Designing a minibinder for a CDGSH-type iron-binding domain

The starting design is a 68-residue minibinder whose three helices and one loop lie against the target, a CDGSH-type iron-binding zinc finger domain protein from a Betaproteobacteria bacterium.

Target sequence: MTSDSNILISQVNGPNMVTGELSVVTPARVRAMRSAMLCRCGHSRDKPFCDGAHVRSGFSDPAQLPAKIDSEIVGTGSLTIRPIANGPNRCEGPLMMLGSDGRTASSTLTFLCRCGESRRKPYCDGTHKKIGFRG

Starting design: DEKKELKKLYKKGKKIAKKFKKLLKKSGGKGFSDPKMAELFEIIVKILKIFYKFDKKLFRKFKRFFLN

Predicted starting complex, target first:
């Protein structure tokens, strides 16, 4: 873990908190940011960003990494976060994930659940299609 | 001495984490609406990186404190 790494920490029962060299794609424009809180509960009215809806919807997740994770050694560089219509956030670039249980994982391409219902949170597992997620 | 400095950092980090969590609660969970929140989060991550490199026990303790 280097000082220039892009780091994501899921808040227990809350959004994905990410810091680094970020480019976040929004409906209006691509935003250069150092930090962002990304909706993962499915209910924000300001997607891709958290607006507090996880509290009102009772979103629950312990923010642990899944038992089985493929992890890579990653370098430095920018991270592009692109919400896929009605699907996950496609995160292209080096990213390190920190789990509440102390485990870590890293990758250069990561698909993050934003529908709230993945069984492999924080990762997308395709559940957005099964539930008809709109966002 | 490194151990002593890491323990000092842990105490300082807890104060920073408490301040961040207080601002987060006050914001109603609306993300980084206050620039101070983004600053504090960046500092918290720097502290996590230091503990990850030098003291895995403090890393787990600090991360648990921050997330709970």
């Amino acid at each position: 873990m280097t000082s220039d790494s892009n780091i994501l920490i899921s808040q227990v029962n809350g959004p994905n908190m990410v810091t680094g060299e970020l480019s976040v794609v929004t409906p209006a424009r691509v935003r250069a940011m150092r930090s962002a809180m990304l909706c993962r509960c499915g209910h924000s009215r300001d997607k891709p960003f958290c607006d507090g809806a996880h509290v009102r919807s009772g979103f629950s997740d312990p923010a642990q990494l899944p038992a089985k994770i493929d992890s890579e050694i990653v370098g430095t560089g920018s991270l592009t976060i692109r919400p896929i219509a009605n699907g996950p956030n496609r995160c292209e670039g080096p990213l390190m994930m920190l789990g509440s249980d102390g485990r870590t994982a890293s990758s250069t391409l990561t698909f993050l659940c934003r529908c709230g219902e993945s069984r492999r949170k924080p990762y997308c597992d395709g559940t957005h299609k099964k539930i008809g997620f709109r966002g | 001495d490194e151990k002593k400095e890491l323990k000092k950092l842990y105490k300082k980090g807890k104060k920073i984490a408490k301040k961040f969590k207080k601002l987060l609660k006050k914001s109603g969970g609306k993300g980084f609406s206050d620039p101070k929140m983004a600053e504090l989060f960046e500092i918290i991550v720097k502290i996590l990186k230091i503990f990850y490199k030098f003291d895995k026990k403090l890393f787990r303790k600090f991360k648990r404190f921050f997330l709970n």

The binder's first helix and the loop after it gather around target Met37. Its second helix runs from target Ser35, past Met17 and Thr19, to the target's N-terminus, while its third reaches Ile9 and the stretch from Leu98 to Gly102. Nothing here was measured: structures and effects on binding are all computational predictions. Each step mutates the working design, the best one so far, and is compared with it.

1. What does F32I do in the binder's loop? It is predicted to weaken binding. Phe32 rests against target Ser35, Ala36 and Met37, whereas the shorter Ile finds no stable partner. Hydrogen bonds from binder Gly29 to target Gly52 and binder Glu42 to target Ser35 also disappear. The starting design stays.

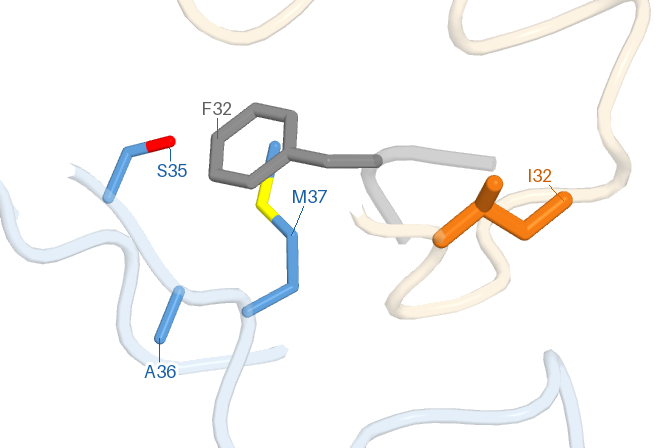
F32I beside target Ser35, Ala36 and Met37, with the old side chain gray, the new one orange and target residues blue. Only one of the repeated predictions is pictured each time, with dashes for its possible hydrogen bonds; only those that persist from model to model count as bonds in the text.

2. How does F41I fare in the second helix? It ranks far worse and is dropped. Phe41 covers target Met17, Val18 and Thr19, probably a job for a broad, flat side chain. The Ile variant cannot be placed on the target with confidence, so its contacts are unknown.

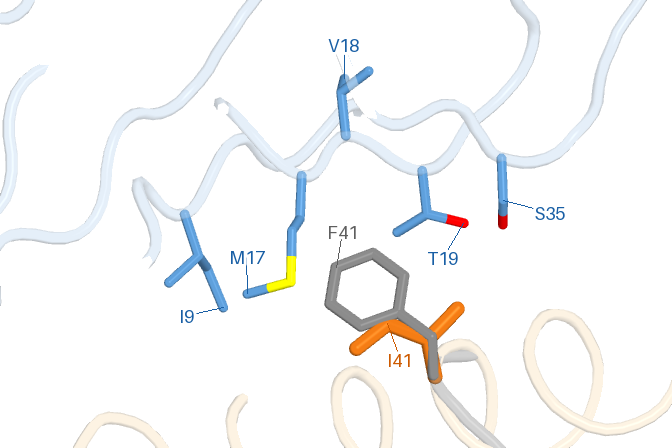
F41I, overlaid on the earlier design's pose, near target Ile9, Met17, Val18 and Thr19.

3. What follows from M37K, also in the binder's second helix? Predicted binding is essentially unchanged. Binder Met37 only grazes the target's own Met37, and Lys makes no lasting contact, suggesting that this position contributes little. Met is retained.

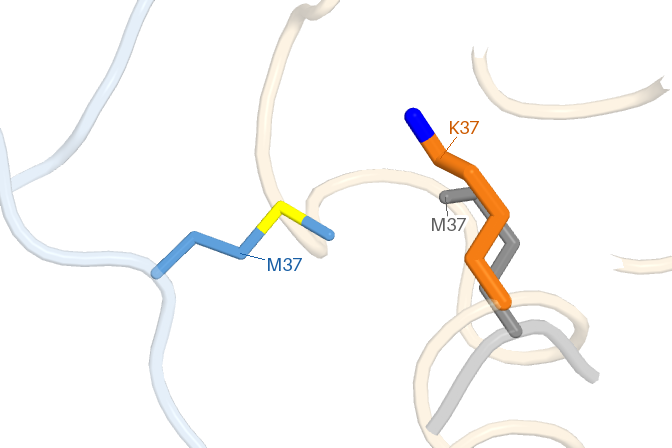
The binder mutation M37K near the target's Met37.

4. What happens when F32I is paired with K63L in the third helix? The modelled interaction gets much stronger, and this becomes the working design. Ile32 now holds target Ser35, Ala36 and Met37, as Phe did. Lys63 lay against target Gly99 and Gly102, hydrogen bonding to the Gly99 backbone; Leu63 meets target Ile9 instead. Since F32I alone ranked worse, K63L makes the difference on this background, plausibly by replacing a flexible, charged side chain with hydrophobic packing.

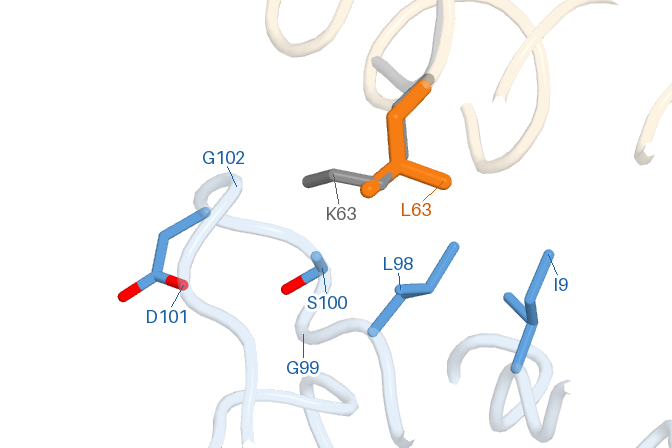
K63L among target Ile9, Leu98, Gly99 and Gly102.

5. Does R60K in the third helix change anything? The variant ranks about the same. Arg and Lys both lean on target Gly102, so either long, positively charged side chain appears to serve. Arg60 stays.

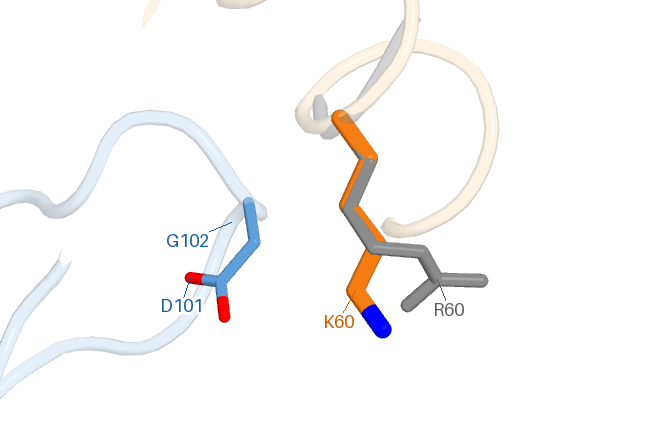
R60K next to target Asp101 and Gly102.

6. How do G29K in the loop and E42D in the second helix work together? They are predicted to impair binding, and neither is kept. Gly29 skims the target around Gly52, and Lys29 only brushes target Asp51, Gly52 and Arg56. Glu42 makes glancing contacts here, while Asp42 forms a salt bridge with target Arg34. That charge pair does not rescue the variant, and the two mutations' effects cannot be separated.

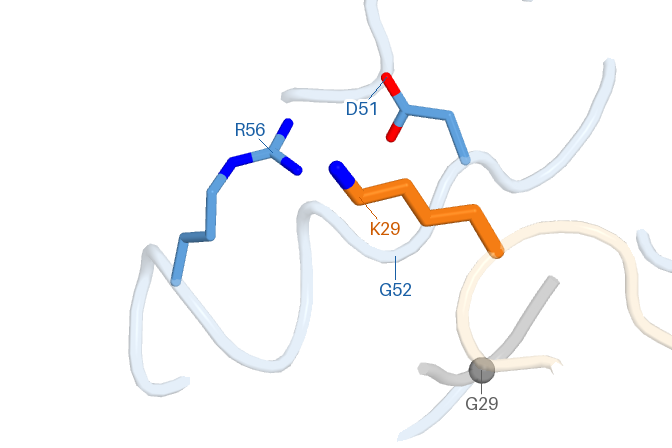
G29K near target Asp51, Gly52 and Arg56, with the old binder overlaid on the new pose.

7. What comes of L24G in the first helix? Binding is predicted to improve, so Gly24 joins the working design. Leu24 touched target Met37, and Gly has no side chain to replace it. However, binder Phe20 now reaches that methionine, and binder Glu42 regains its hydrogen bond to target Ser35. Removing bulk may let neighboring residues settle more closely.

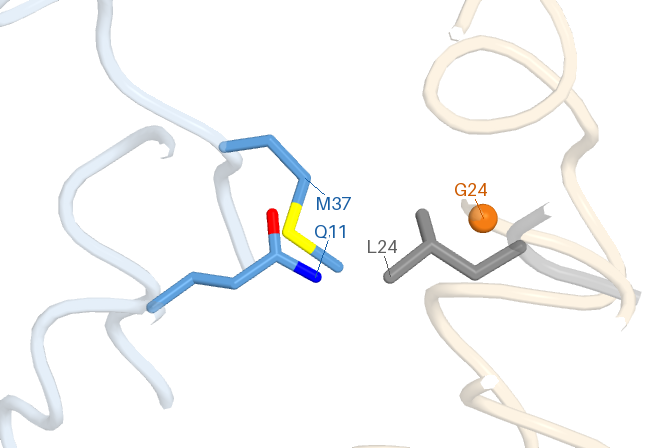
L24G beside target Gln11 and Met37.

8. What is the effect of G24W with G29M? The variant is expected to be a weaker binder and is set aside. Trp24 fills previously unused space against target Gln11, Pro15, Met37 and His54, and Met29 rests on target Val55, which Gly only skimmed. Binder Glu42 trades target Ser35 for a salt bridge with Arg34. Added contact evidently need not mean a better fit.

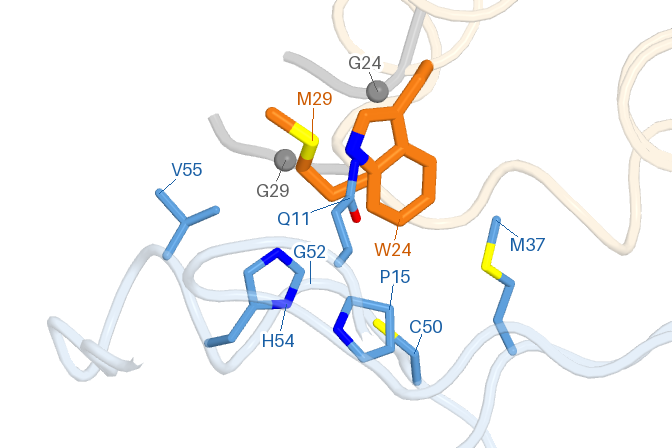
G24W and G29M among target Gln11, Pro15, Met37, His54 and Val55.

9. And G24W combined with R60K? This pair ranks worse, so the working design stands. Trp24 again meets target Gln11, Pro15, Met37 and His54, Lys60 keeps Arg's contact with target Gly102, and binder Glu42 sits less snugly on target Ser35. R60K made little difference earlier, which points to Trp24, perhaps because its bulk disturbs the seating of nearby residues.

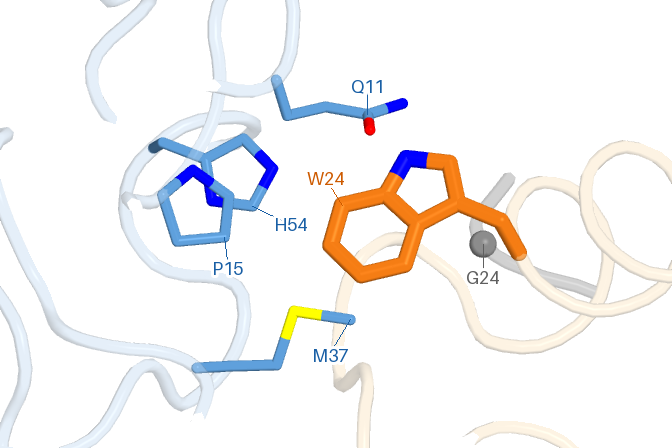
G24W with target Gln11, Pro15, Met37 and His54.

10. How does the design respond to F20L in the first helix plus I32M? Predicted binding weakens sharply, and both are discarded. Phe20 spans target Met17 and Met37, but Leu holds neither. Ile32, which by now sits against target Pro15, Met37, Cys50 and Asp51, gives way to a Met lying along Ser35, Ala36 and Met37. Binder Glu42 also loses target Ser35. Either mutation could be responsible.

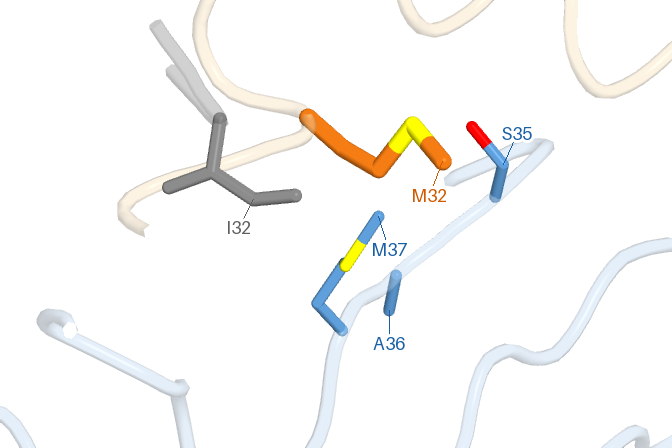
I32M near target Ser35, Ala36 and Met37, with the old binder overlaid on the new pose.

11. What about F20L with F59A in the third helix? The modelled interaction gets much weaker, and neither is carried forward. Leu20 again misses both target methionines, while Ala59 gives up Phe's contacts with target Met1, Leu98 and Thr104. Binder Leu63 picks up target Leu98, but apparently cannot make up for the combined loss of aromatic surface.

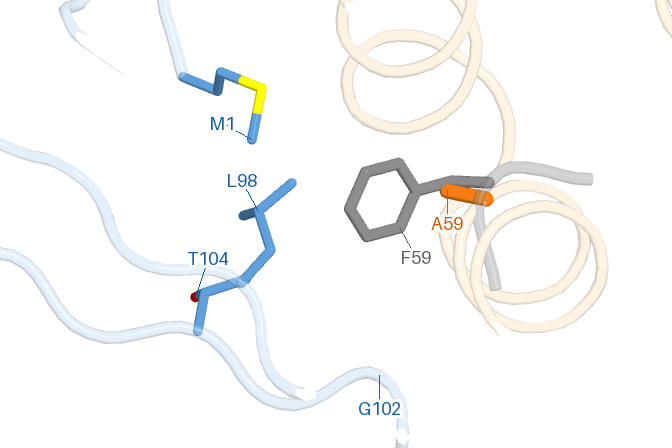
F59A with target Met1, Leu98, Gly102 and Thr104.

12. What does G29M do alone? It is predicted to impair binding, so Gly29 remains. Where Gly lightly touched target Gly52 and Val55, Met presses on target His54. Meanwhile binder Ile32 loses target Met37, and binder Glu42 loses target Ser35. As every variant with a side chain at position 29 has ranked worse, the loop may need glycine's small size or backbone freedom.

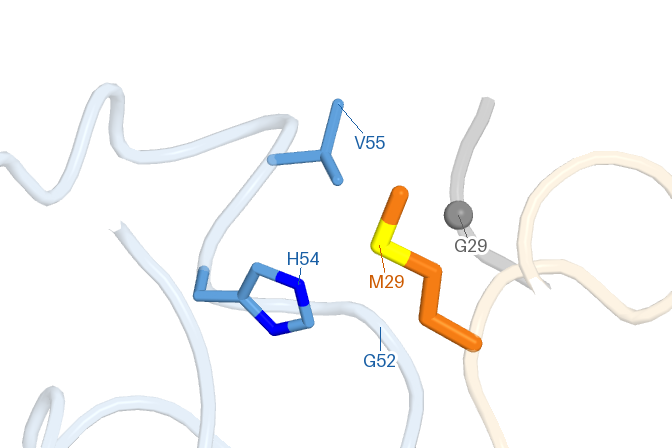
G29M near target Gly52, His54 and Val55.

13. Where does F41L together with F59Q rank? It ranks worse and is not adopted. Phe41 at this stage reaches target Ile9, Met17, Val18, Thr19 and Met37, of which Leu keeps only Met17 and Thr19. Polar Gln59 just grazes target Leu98, abandoning Met1 and Thr104. Both mutations shrink hydrophobic contact, though their shares of the decline are unknown.

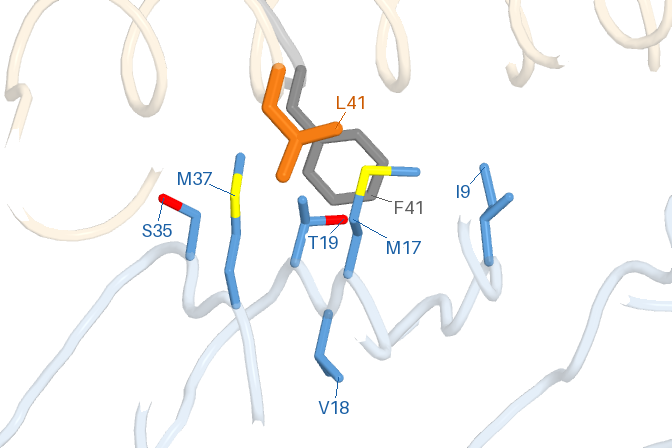
F41L against target Ile9, Met17, Val18, Thr19 and Met37.

14. Does Y52F in the second helix matter? The variant is expected to be a weaker binder, and Tyr is kept. Tyr52 lies on target Met1; without its hydroxyl, the ring only brushes target Met96 and Thr104. The hydroxyl may help position the ring, although its hydrogen bond to target Thr104 in the starting design is not seen in the working design.

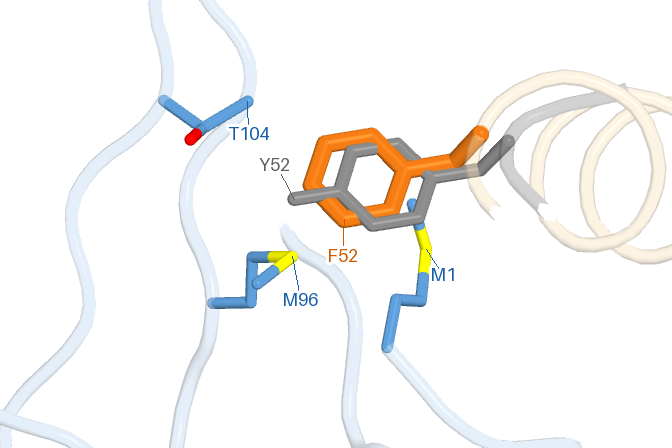
Y52F near target Met1, Met96 and Thr104.

15. What results from F20T? It is predicted to weaken binding greatly and is rejected. Small, polar Thr loses the ring's contacts with target Met17 and Met37. This single mutation shows that position 20 matters in its own right. Leu also failed to reach those residues, so an aromatic ring, a common partner for methionine, seems the suitable choice.

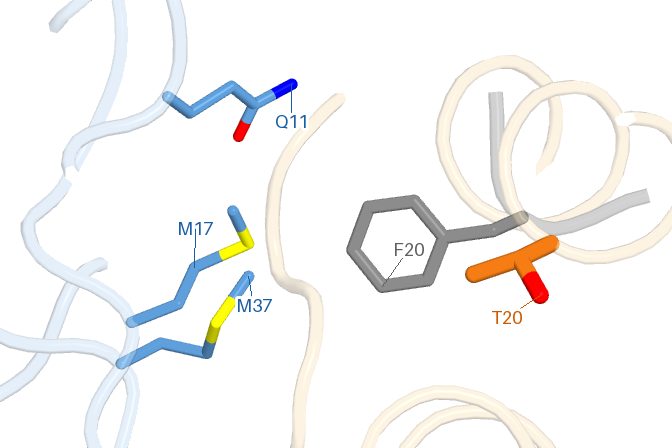
F20T beside target Gln11, Met17 and Met37.

16. How does K49R play out in the second helix? The modelled interaction gets weaker, so Lys stays. Lys49 lies along target Met1, Thr2, Ser3 and Ile7, hydrogen bonding to the backbone of Thr2, Ser3 and Ser5. Arg adds a hydrogen bond to the Ser5 side chain but loses the one to Ser3, along with packing against Thr2 and Ile7. The charge is the same, so Lys's slimmer shape probably matters.

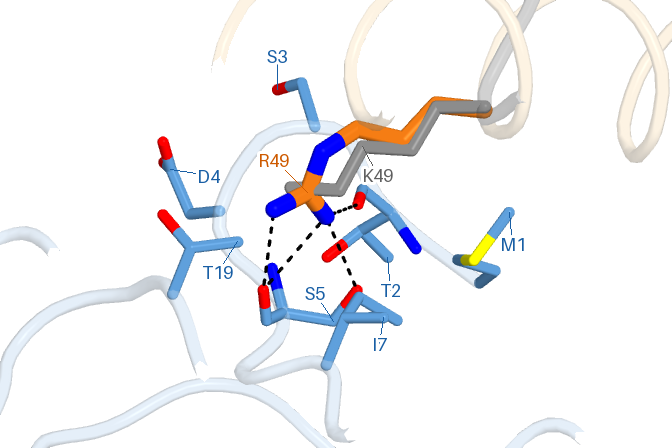
K49R along target Met1, Thr2, Ser3, Ser5 and Ile7.

17. What if I32F and L63K restore two starting residues? The variant ranks far worse, and Ile32 and Leu63 are retained. Phe32 returns to target Ser35, Ala36 and Met37, leaving Pro15, Cys50 and Asp51. Lys63 leaves target Ile9 to touch Leu98 and hydrogen bond to the backbone of Gly99 and Gly102. Binder Gly29 also regains its bond to target Gly52. Consistent with step 4, these polar contacts seem worth less than the packing they displace.

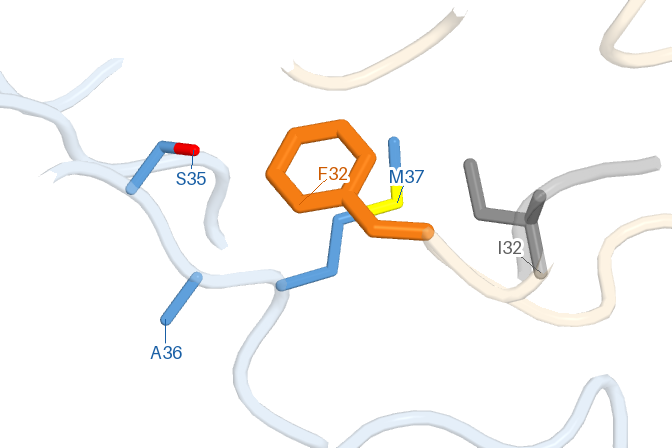
I32F near target Ser35, Ala36 and Met37, with the old binder overlaid on the new pose.

18. What is the outcome of V45H in the second helix? Binding is predicted to weaken considerably, so Val is kept. Like Val45, His touches target Ile7 and Thr19, and it adds a hydrogen bond to Thr19. However, binder Glu42 loses target Ser35, and binder Lys49 loses target Met1. The larger ring may crowd a tight spot and unseat the helix on both sides.

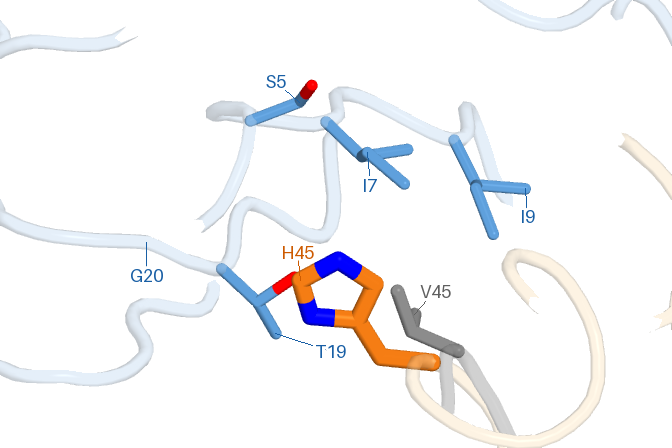
V45H among target Ser5, Ile7, Ile9 and Thr19.

19. How do A38L and V45M, both in the second helix, fare? They are predicted to impair binding severely, and neither is kept. Position 38 has only glancing contact with target Ser35, whether Ala or Leu. Met45 reaches target Ile9 instead of Ile7 and Thr19, while binder Phe20, Phe41 and Glu42 each lose some contact. Crowding at position 45 would fit here too, though A38L may contribute.

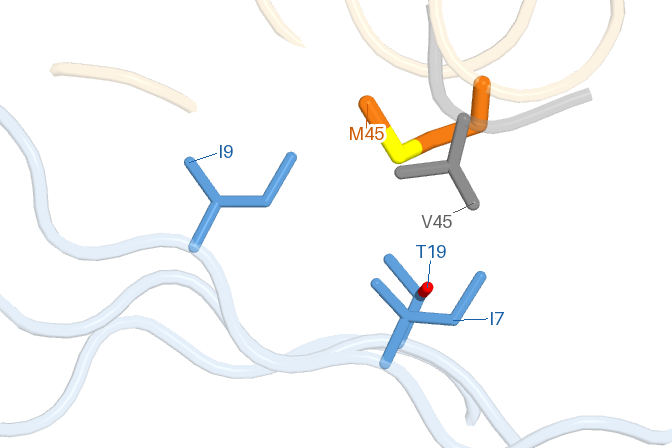
V45M near target Ile7, Ile9 and Thr19.

The best design overall is the one from step 7, carrying L24G, F32I and K63L. It ranks far better than the starting design, and its interface is predicted with confidence.

Final design: DEKKELKKLYKKGKKIAKKFKKLGKKSGGKGISDPKMAELFEIIVKILKIFYKFDKKLFRKFLRFFLN

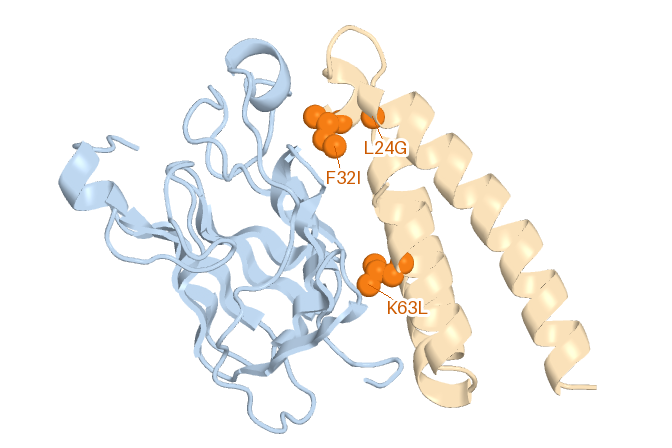
The final complex, with the target pale blue, the binder pale orange and side chains that differ from the start shown as orange spheres.

Against this target, the predictions favor a hydrophobic center, with binder Phe20 and Phe41 covering target Met17 and Met37, and compact Val45 on target Ile7 and Thr19. They favor Leu63 against target Ile9, with Ile32 in the loop, although Ile32 helps only in company, if at all. Phe59 over target Met1, Leu98 and Thr104 also looks useful, but was never changed alone. At the target's N-terminus, they favor Lys49 for backbone hydrogen bonds and Tyr52 beside Met1. Binder Glu42 bonds to target Ser35 in the best design, while binder positions 37 and 60 tolerate Lys.

The predictions argue against shrinking the central aromatic rings, enlarging Val45, or adding bulk at binder positions 24 and 29, where glycine does best. They also warn against judging a mutation by a new hydrogen bond or salt bridge without checking what the surrounding residues lose.